The target, a carph-isopro domain-containing protein from Gluconobacter: MANNAEEIVEILGGPSKAARLVGVKPPSIMGWRYRGRIPTKRIPQIIEAAKRLDPPVHLEPNDFFQLEDVR

The starting antibody Fv: VH: QVQLVQSGAEVKKPGASVKVSCKASGYTSTIDYFSWVRQAPGQGIEWMGWILFGFSIKNYAQKVQGRVTMTTDRSTSTAYMDLRSLRSDDTAVYYCARTPVVLQDDPNPSLREEVWGQGTTVTVSS VL: DVVMTQSPLSLPVTLGQPASISCRSSQSLLNSDGNTYLNWFQQRPGQSPRRLIYKASNRDSGVPDRFSGSGSGTDFTLKISRVEAEDVGFYYCMQILQAPYTFGGGTKVEIK

Here is the predicted structure of the unmutated complex.
């Protein structure tokens, strides 16, 4: 099932800023958003990238999976 | 520019719940932490948790884990902190604070402005 | 949890003289990005807290330049170069490197 790809990309500042922060090319970000899925092997990289925001954003692996009700 | 206005003072009995609101006004295009802290009478400041406004991402202090729920409502630009099973030692002034999240090299100083609400006094007494 | 220890608890100062407040953390506040996530707050009597300093040494917008933050690792200092009457109140350090975020116990600054 889809994970929180859209939410995560927006938290990283949108597609362009997320690409720069994570160190991937923009088409990768757009692919994640289109499919609604961040590759599981990218999760550690994104967690570390979010720590470089000001102030740091502390993501956990469970934040990358779609919750039944987003509240 | 951004202002936070909190709901009014509350008096509660032990075992009740309280829901404090924090309404943001002003223009923002940033991702925002909304943090909640409290300050018991004559005491220092205790962090309760944060939520990213409009997102599912949140973190609660262990001391209040299980009794607190933080939520946001994009349509009213309001953050909420709901504290349940109140005890007398929950008597405090509760503050919300908004902190924008930016890239380290963002040059605009207004994108970094942290703003605090005026505080909400919650008194828990039998 | 990261324990934040402030000293002194009470700091009487003479107007126009410098003041210095110390904060020590139980572990390093240096992040992998090379920044140190220690903030300083002022709380005037009857008011909400106000962030003065972020990332150990950066003044927030509108904060007078008589306030400065310094330090790294585990030892931090807030200095007021010349205390003014409006500087009366409590000062808190806070770490935001890891949850739970924690404050120091506070330092009361009062005039003489």
């Amino acid at each position: 099932m889809a994970n929180n790809a859209e939410e995560i990309v927006e938290i990283l500042g949108g597609p362009s800023k997320a690409a720069r922060l994570v160190g991937v090319k923009p088409p990768s970000i757009m692919g994640w958003r289109y499919r609604g899925r961040i590759p599981t092997k990218r999760i550690p990289q994104i967690i570390e990238a979010a720590k470089r925001l000001d102030p740091p954003v502390h993501l956990e692996p469970n934040d990358f999976f779609q919750l039944e009700d987003v509240r | 520019q951004v202002q936070l206005v909190q709901s009014g003072a509350e008096v509660k009995k032990p075992g009740a719940s309280v829901k404090v609101s924090c309404k943001a006004s002003g223009y923002t295009s940033t991702i925002d932490y909304f943090s909640w802290v409290r300050q018991a009478p004559g005491q220092g400041i205790e962090w309760m948790g944060w939520i990213l406004f409009g997102f599912s991402i949140k973190n609660y202090a262990q001391k209040v884990q299980g009794r607190v729920t933080m939520t946001t409502d994009r349509s009213t630009s309001t953050a909420y902190m709901d504290l349940r099973s109140l005890r007398s030692d929950d008597t405090a002034v509760y503050y919300c604070a908004r902190t924008p999240v930016v890239l380290q090299d963002d040059p605009n100083p207004s994108l970094r402005e942290e703003v605090w609400g005026q505080g909400t006094t919650v008194t828990v007494s039998s | 949890d990261v324990v934040m220890t402030q000293s002194p608890l009470s700091l009487p100062v003479t107007l126009g003289q410098p003041a210095s407040i110390s904060c020590r953390s139980s572990q390093s506040l240096l992040n992998s990005d090379g920044n140190t996530y220690l903030n300083w707050f002022q709380q005037r009597p009857g008011q909400s807290p106000r962030r003065l300093i972020y990332k150990a040494s950066n003044r927030d917008s509108g904060v007078p330049d008589r306030f400065s933050g310094s330090g790294s690792g585990t030892d931090f200092t807030l200095k007021i170069s010349r205390v003014e009457a409006e500087d009366v109140g409590f000062y808190y350090c806070m770490q935001i490197l890891q949850a739970p975020y924690t404050f120091g116990g506070g330092t009361k600054v009062e005039i003489k």

The site centred on a target loop running from Leu53 to Glu60, which presented an acidic Asp54 followed by Pro55, Pro56, Val57 and His58. Neighbouring helices contributed one patch around Glu7, Glu10 and Ile11 and another around Lys17. Antibody residues are marked HC for the heavy chain or LC for the light chain, and are numbered sequentially along each chain. All the structures and outcomes here came from computational prediction, and none was measured at the bench.

The first variant put glutamate in place of HC Asp105, in CDR-H3, and predicted affinity stayed about the same. Either acid formed a salt bridge with target Arg20. The long, flexible arginine could presumably meet a carboxylate at either reach, so the extra methylene added little. The starting design remained the baseline.

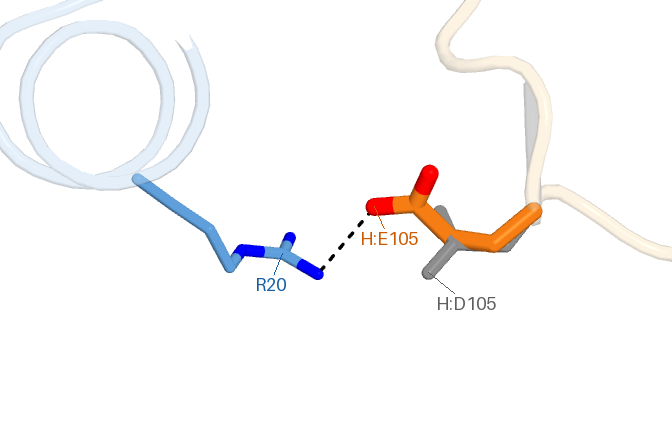
Glutamate (orange) in place of HC Asp105 (gray), with target Arg20 in blue. Only one of the repeated predictions is pictured each time, with dashes for its possible hydrogen bonds; a bond that most other predictions lack is treated as absent in the text.

With serine in place of HC Thr99, also in CDR-H3, predicted affinity fell. Threonine had rested against target Pro55, whereas serine made no lasting contact, and LC Lys55 also lost its packing against target Asp54. Serine keeps the hydroxyl but lacks the methyl group, which suggested that this small nonpolar surface mattered against the proline ring. Threonine was retained.

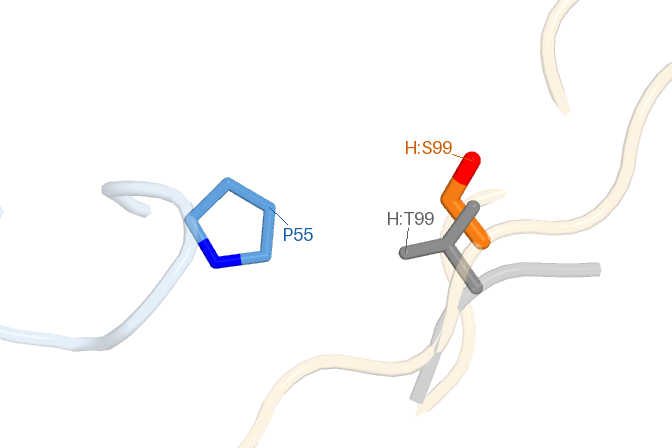
Serine in place of HC Thr99, shown with target Pro55.

Tyrosine in place of the same HC Thr99 made predicted affinity fall sharply. The ring still touched target Pro55, and HC Val102 and HC Gln104 gained packing against target Asp54 and Arg52, respectively, although LC Lys55 again lost its packing against Asp54. These contacts did not explain so large a drop. Taken with the serine result, it suggested a space sized for threonine, underfilled by serine and crowded by tyrosine. The baseline stood.

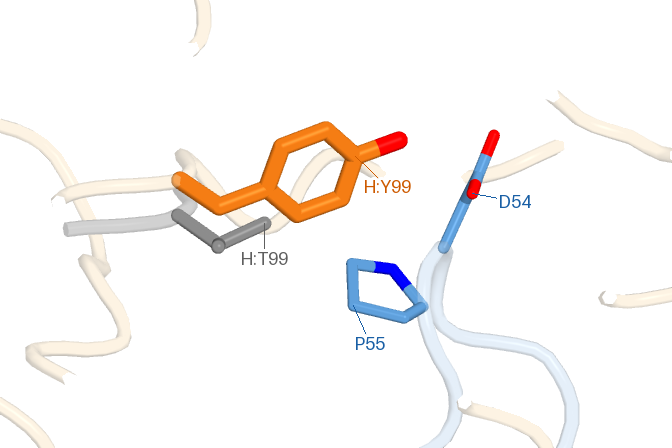
Tyrosine in place of HC Thr99, shown with target Asp54 and Pro55.

In CDR-L2, aspartate went in place of LC Lys55, and predicted affinity fell. The lysine had lain against target Asp54 and formed a salt bridge with it, so the replacement set one negative charge beside another. HC Gln104 also lost its hydrogen bond to the backbone of target Leu53. CDR-H3 picked up packing along target Leu53, Asp54 and Pro55, but apparently not enough to offset the switch from attraction to repulsion. The lysine stayed.

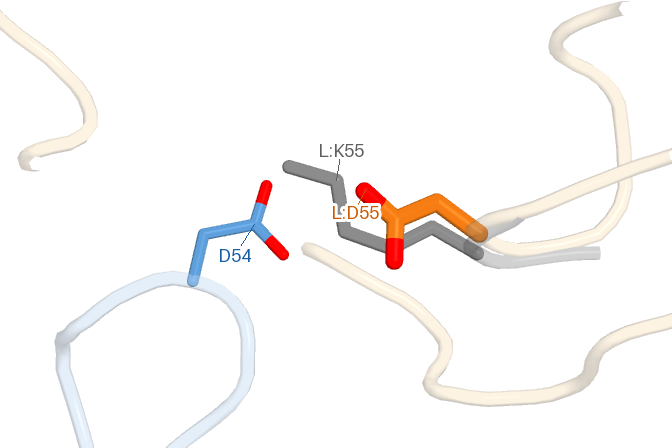
Aspartate in place of LC Lys55, shown with target Asp54.

With valine in place of HC Ile31, in CDR-H1, predicted affinity rose. Isoleucine had touched target Glu10 and Ile11, while the shorter valine kept only the hydrophobic partner, Ile11. Elsewhere, HC Val102 settled against target Asp54, HC Leu103 reached target Leu21, and HC Asp106 formed a salt bridge with target Lys17, while HC Ile57 let go of target Leu59. The gain may have come from better seating of CDR-H3 as much as from the valine's own contact. This variant became the baseline.

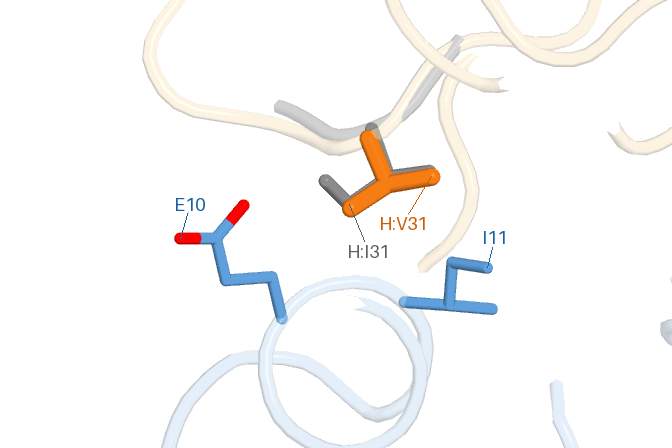
Valine in place of HC Ile31, shown with target Glu10 and Ile11.

Next came phenylalanine in place of HC Leu103, in CDR-H3, which raised predicted affinity. Leucine had contacted target Lys17 and Leu21, and the ring kept these while extending to target Leu53. A broader hydrophobic face probably suited the surface between helix and loop, formed by the leucines and the lysine's aliphatic stem. The rise came despite the loss of the salt bridge between HC Asp106 and target Lys17. A backbone hydrogen bond to target His58 also passed from LC Leu97 to LC Ile96. The phenylalanine was carried forward with HC Val31.

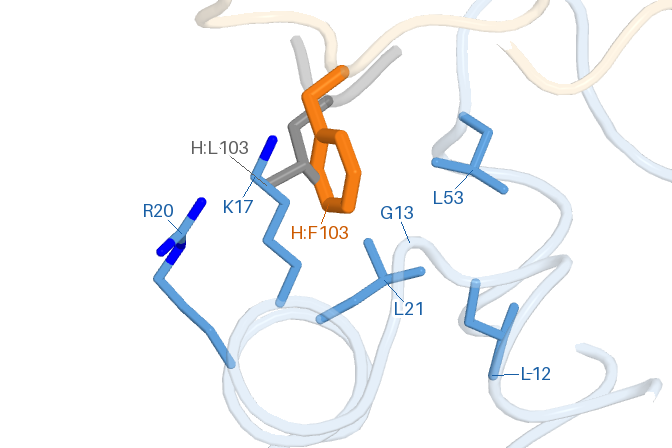
Phenylalanine in place of HC Leu103, with target residues including Lys17, Arg20, Leu21 and Leu53.

When valine was put in place of HC Gly54, in CDR-H2, predicted affinity fell steeply. Neither residue held a persistent contact with the target, but nearby HC Ser56 lost its backbone hydrogen bond to target Glu7. Glycine allows backbone angles that are difficult for a beta-branched residue, so a distorted loop was a plausible cause. The baseline kept its glycine.

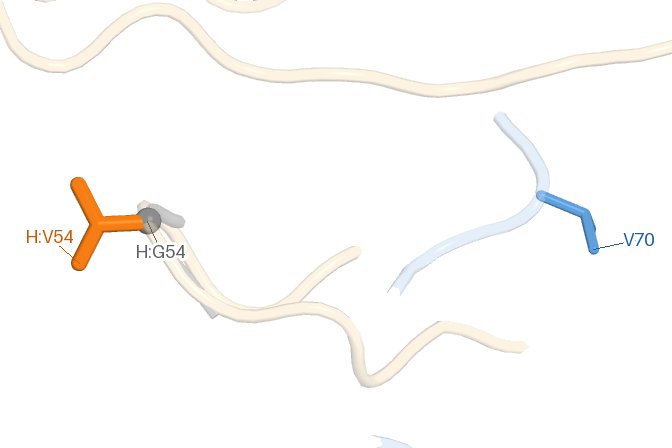
Valine in place of HC Gly54, shown with target Val70.

Glutamine in place of LC Pro100, in CDR-L3, brought a rise in predicted affinity. Neither side chain engaged the target steadily, yet the surrounding contacts changed. HC Trp50 and LC Ala99 came up against target His58, and LC Ile96 against target Pro55. Meanwhile, LC Tyr101 gave up its packing and hydrogen bond with His58, and HC Ile57 lost touch with target Ile11. Removing the proline's backbone constraint may have let CDR-L3 fit the target loop better. This replacement joined the baseline.

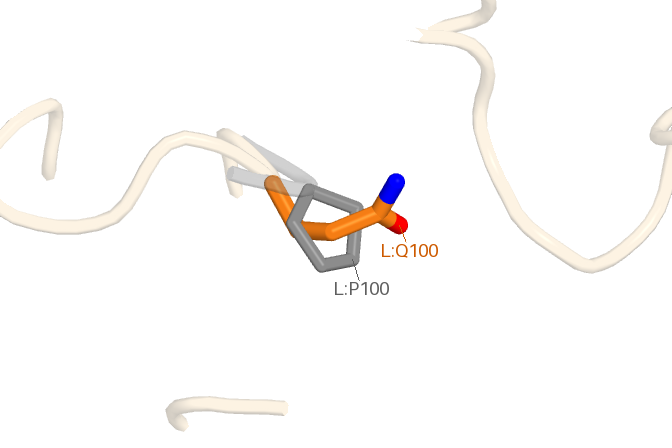
Glutamine in place of LC Pro100, with no target residue near enough to be drawn.

Next door, serine in place of LC Ala99 left predicted affinity essentially level. Serine leaned on target His58 just as alanine had, and its hydroxyl found no hydrogen bond across the interface. Either small side chain seemed adequate, and alanine remained.

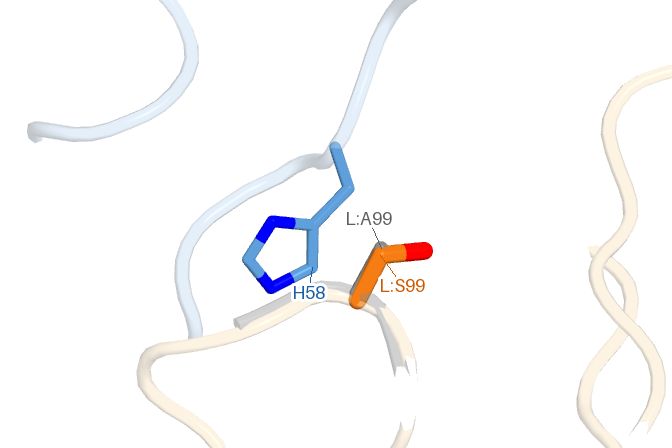
Serine in place of LC Ala99, shown with target His58.

Lysine in place of HC Ile57, in CDR-H2, made little difference to predicted affinity. Isoleucine had touched target Leu59 and Asp63. Lysine kept the Asp63 contact, formed salt bridges with target Glu60 and Asp63, and donated a hydrogen bond to the backbone of target His58. HC Phe103 also gained contact with target Arg20. The cost of desolvating and ordering a lysine, together with the lost Leu59 contact, may have cancelled these gains. The replacement was not adopted.

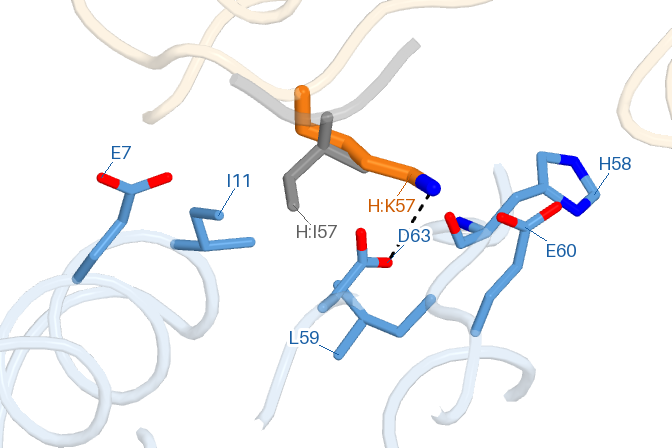
Lysine in place of HC Ile57, with target residues including His58, Leu59, Glu60 and Asp63.

With threonine in place of HC Ser56, in the same loop, predicted affinity held steady. Both residues hydrogen-bonded to target Glu7 through backbone and side chain. The added methyl group found no new partner, and serine stayed in the baseline.

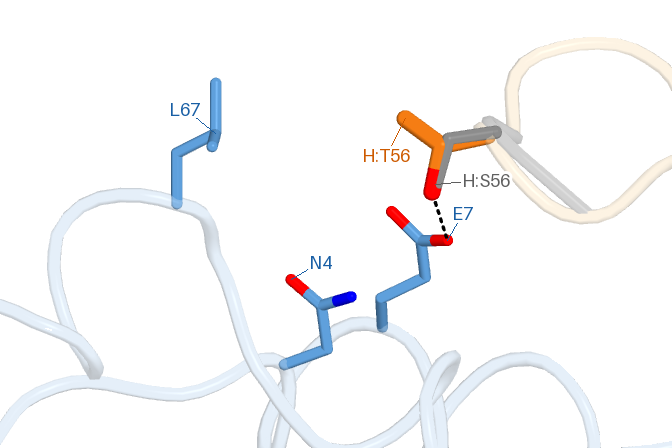
Threonine in place of HC Ser56, shown with target Asn4, Glu7 and Leu67.

Alanine in place of HC Leu52, also in CDR-H2, lowered predicted affinity. Alanine still touched target Ile11, as leucine had. Contacts even appeared between HC Tyr33 and target Val57, HC Ile57 and target Ile11, and LC Tyr101 and target His58. A methyl group buries much less surface than a leucine side chain, however, so the likely cost was thinner hydrophobic cover over Ile11. Leucine was kept.

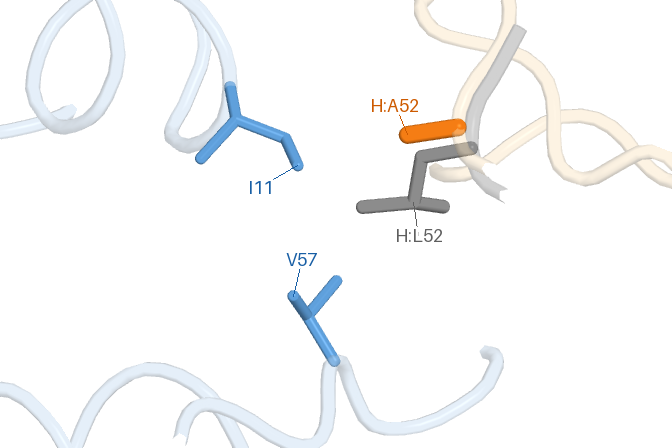
Alanine in place of HC Leu52, shown with target Ile11 and Val57.

Another variant had lysine in place of HC Ser56, and predicted affinity was about unchanged. The hydrogen bonds to target Glu7 disappeared, and lysine found no stable partner despite the nearby acid, while HC Ile57 regained contact with target Ile11. Since serine, threonine and lysine fared alike, those hydrogen bonds were probably either worth little or readily compensated. The baseline did not change.

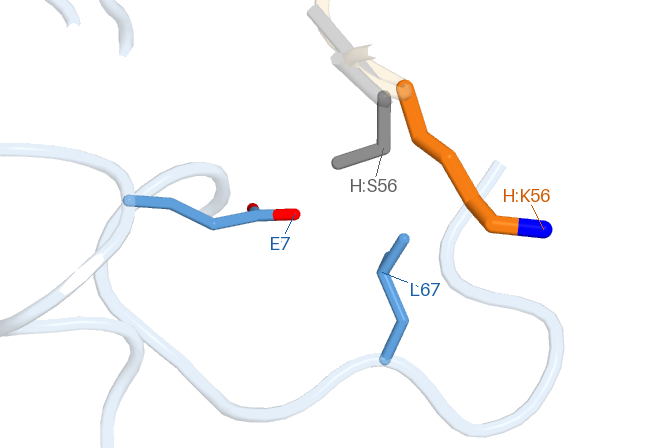
Lysine in place of HC Ser56, shown with target Glu7 and Leu67.

Isoleucine in place of LC Tyr54, a framework residue beside CDR-L2, had no clear effect on predicted affinity. Tyrosine had only grazed target Asp54, and isoleucine made no regular contact. LC Lys55 lost its packing against Asp54 but kept the salt bridge, and LC Ile96 came away from target Pro55. The position appeared peripheral, and tyrosine was left in place.

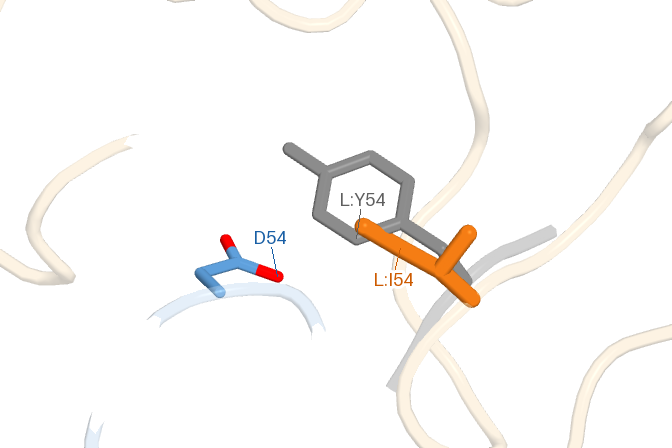
Isoleucine in place of LC Tyr54, shown with target Asp54.

In CDR-L1, arginine went in place of LC Tyr37, and predicted affinity remained comparable. Arginine preserved the contact with target Pro56, adding a salt bridge to target Asp54 and hydrogen bonds to the backbone of target Lys51 and Leu53. HC Gln104 shifted its packing from target Asp54 to Arg52, HC Val101 reached target Pro55, and HC Asp105 regained a salt bridge with target Arg20. Because Asp54 already had LC Lys55 and HC Arg112 as partners, more positive charge there may have offered little. This variant was set aside.

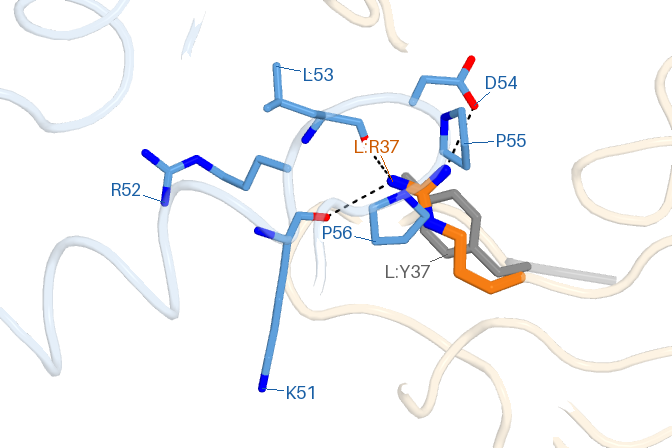
Arginine in place of LC Tyr37, shown with target residues Lys51 through Pro56.

Tyrosine in place of HC Phe55, in CDR-H2, left predicted affinity roughly where it was. Both rings lay across target Glu7, Glu10 and Ile11. The new hydroxyl hydrogen-bonded to Glu10, while HC Gln104 lost its packing against target Asp54. A bond to a surface glutamate competes with water, so the shared ring probably did most of the work. Phenylalanine was retained.

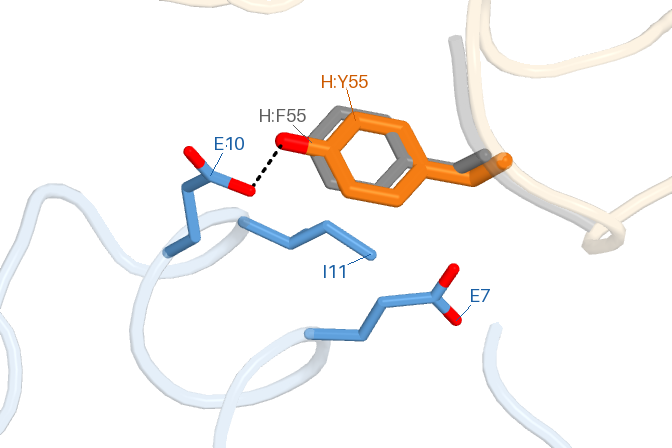
Tyrosine in place of HC Phe55, shown with target Glu7, Glu10 and Ile11.

The best design combined valine in place of HC Ile31, phenylalanine in place of HC Leu103 and glutamine in place of LC Pro100. Its predicted affinity was far above that of the starting antibody, and its interface was modelled with confidence.

Its sequence: VH: QVQLVQSGAEVKKPGASVKVSCKASGYTSTVDYFSWVRQAPGQGIEWMGWILFGFSIKNYAQKVQGRVTMTTDRSTSTAYMDLRSLRSDDTAVYYCARTPVVFQDDPNPSLREEVWGQGTTVTVSS VL: DVVMTQSPLSLPVTLGQPASISCRSSQSLLNSDGNTYLNWFQQRPGQSPRRLIYKASNRDSGVPDRFSGSGSGTDFTLKISRVEAEDVGFYYCMQILQAQYTFGGGTKVEIK

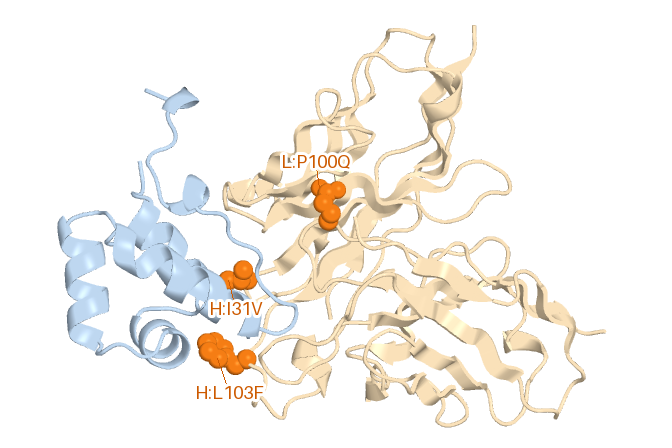
The final complex, with the target in pale blue, the antibody in pale orange and the side chains that differ from the start as orange spheres.

Overall, the predictions favored a binder that held the target loop with both chains and covered the adjoining helices with hydrophobic side chains. Target Asp54 was met by positive charge from LC Lys55 and HC Arg112, and by a backbone hydrogen bond from HC Val102. HC Tyr33 and HC Gln104 also bonded to the target backbone, though their importance was not tested. Against target Pro55, threonine at HC 99 was preferred to both the smaller serine and the bulkier tyrosine. The surface formed by target Lys17, Leu21 and Leu53 favored phenylalanine at HC 103, while target Ile11 was best served by valine at HC 31, leucine at HC 52 and either aromatic ring tried at HC 55. Residues without direct contacts mattered too, probably through loop shape, with glycine favored at HC 54 and glutamine over proline at LC 100.

The predictions argued against placing an acid opposite target Asp54, thinning the side chain at HC 52, shrinking or greatly enlarging HC 99, and putting a branched residue at HC 54. Extra hydrogen bonds or salt bridges from HC 55, HC 57 and LC 37 were tolerated but brought no clear predicted gain, which suggested that side-chain fit and loop seating offered more room for improvement than added polar contacts.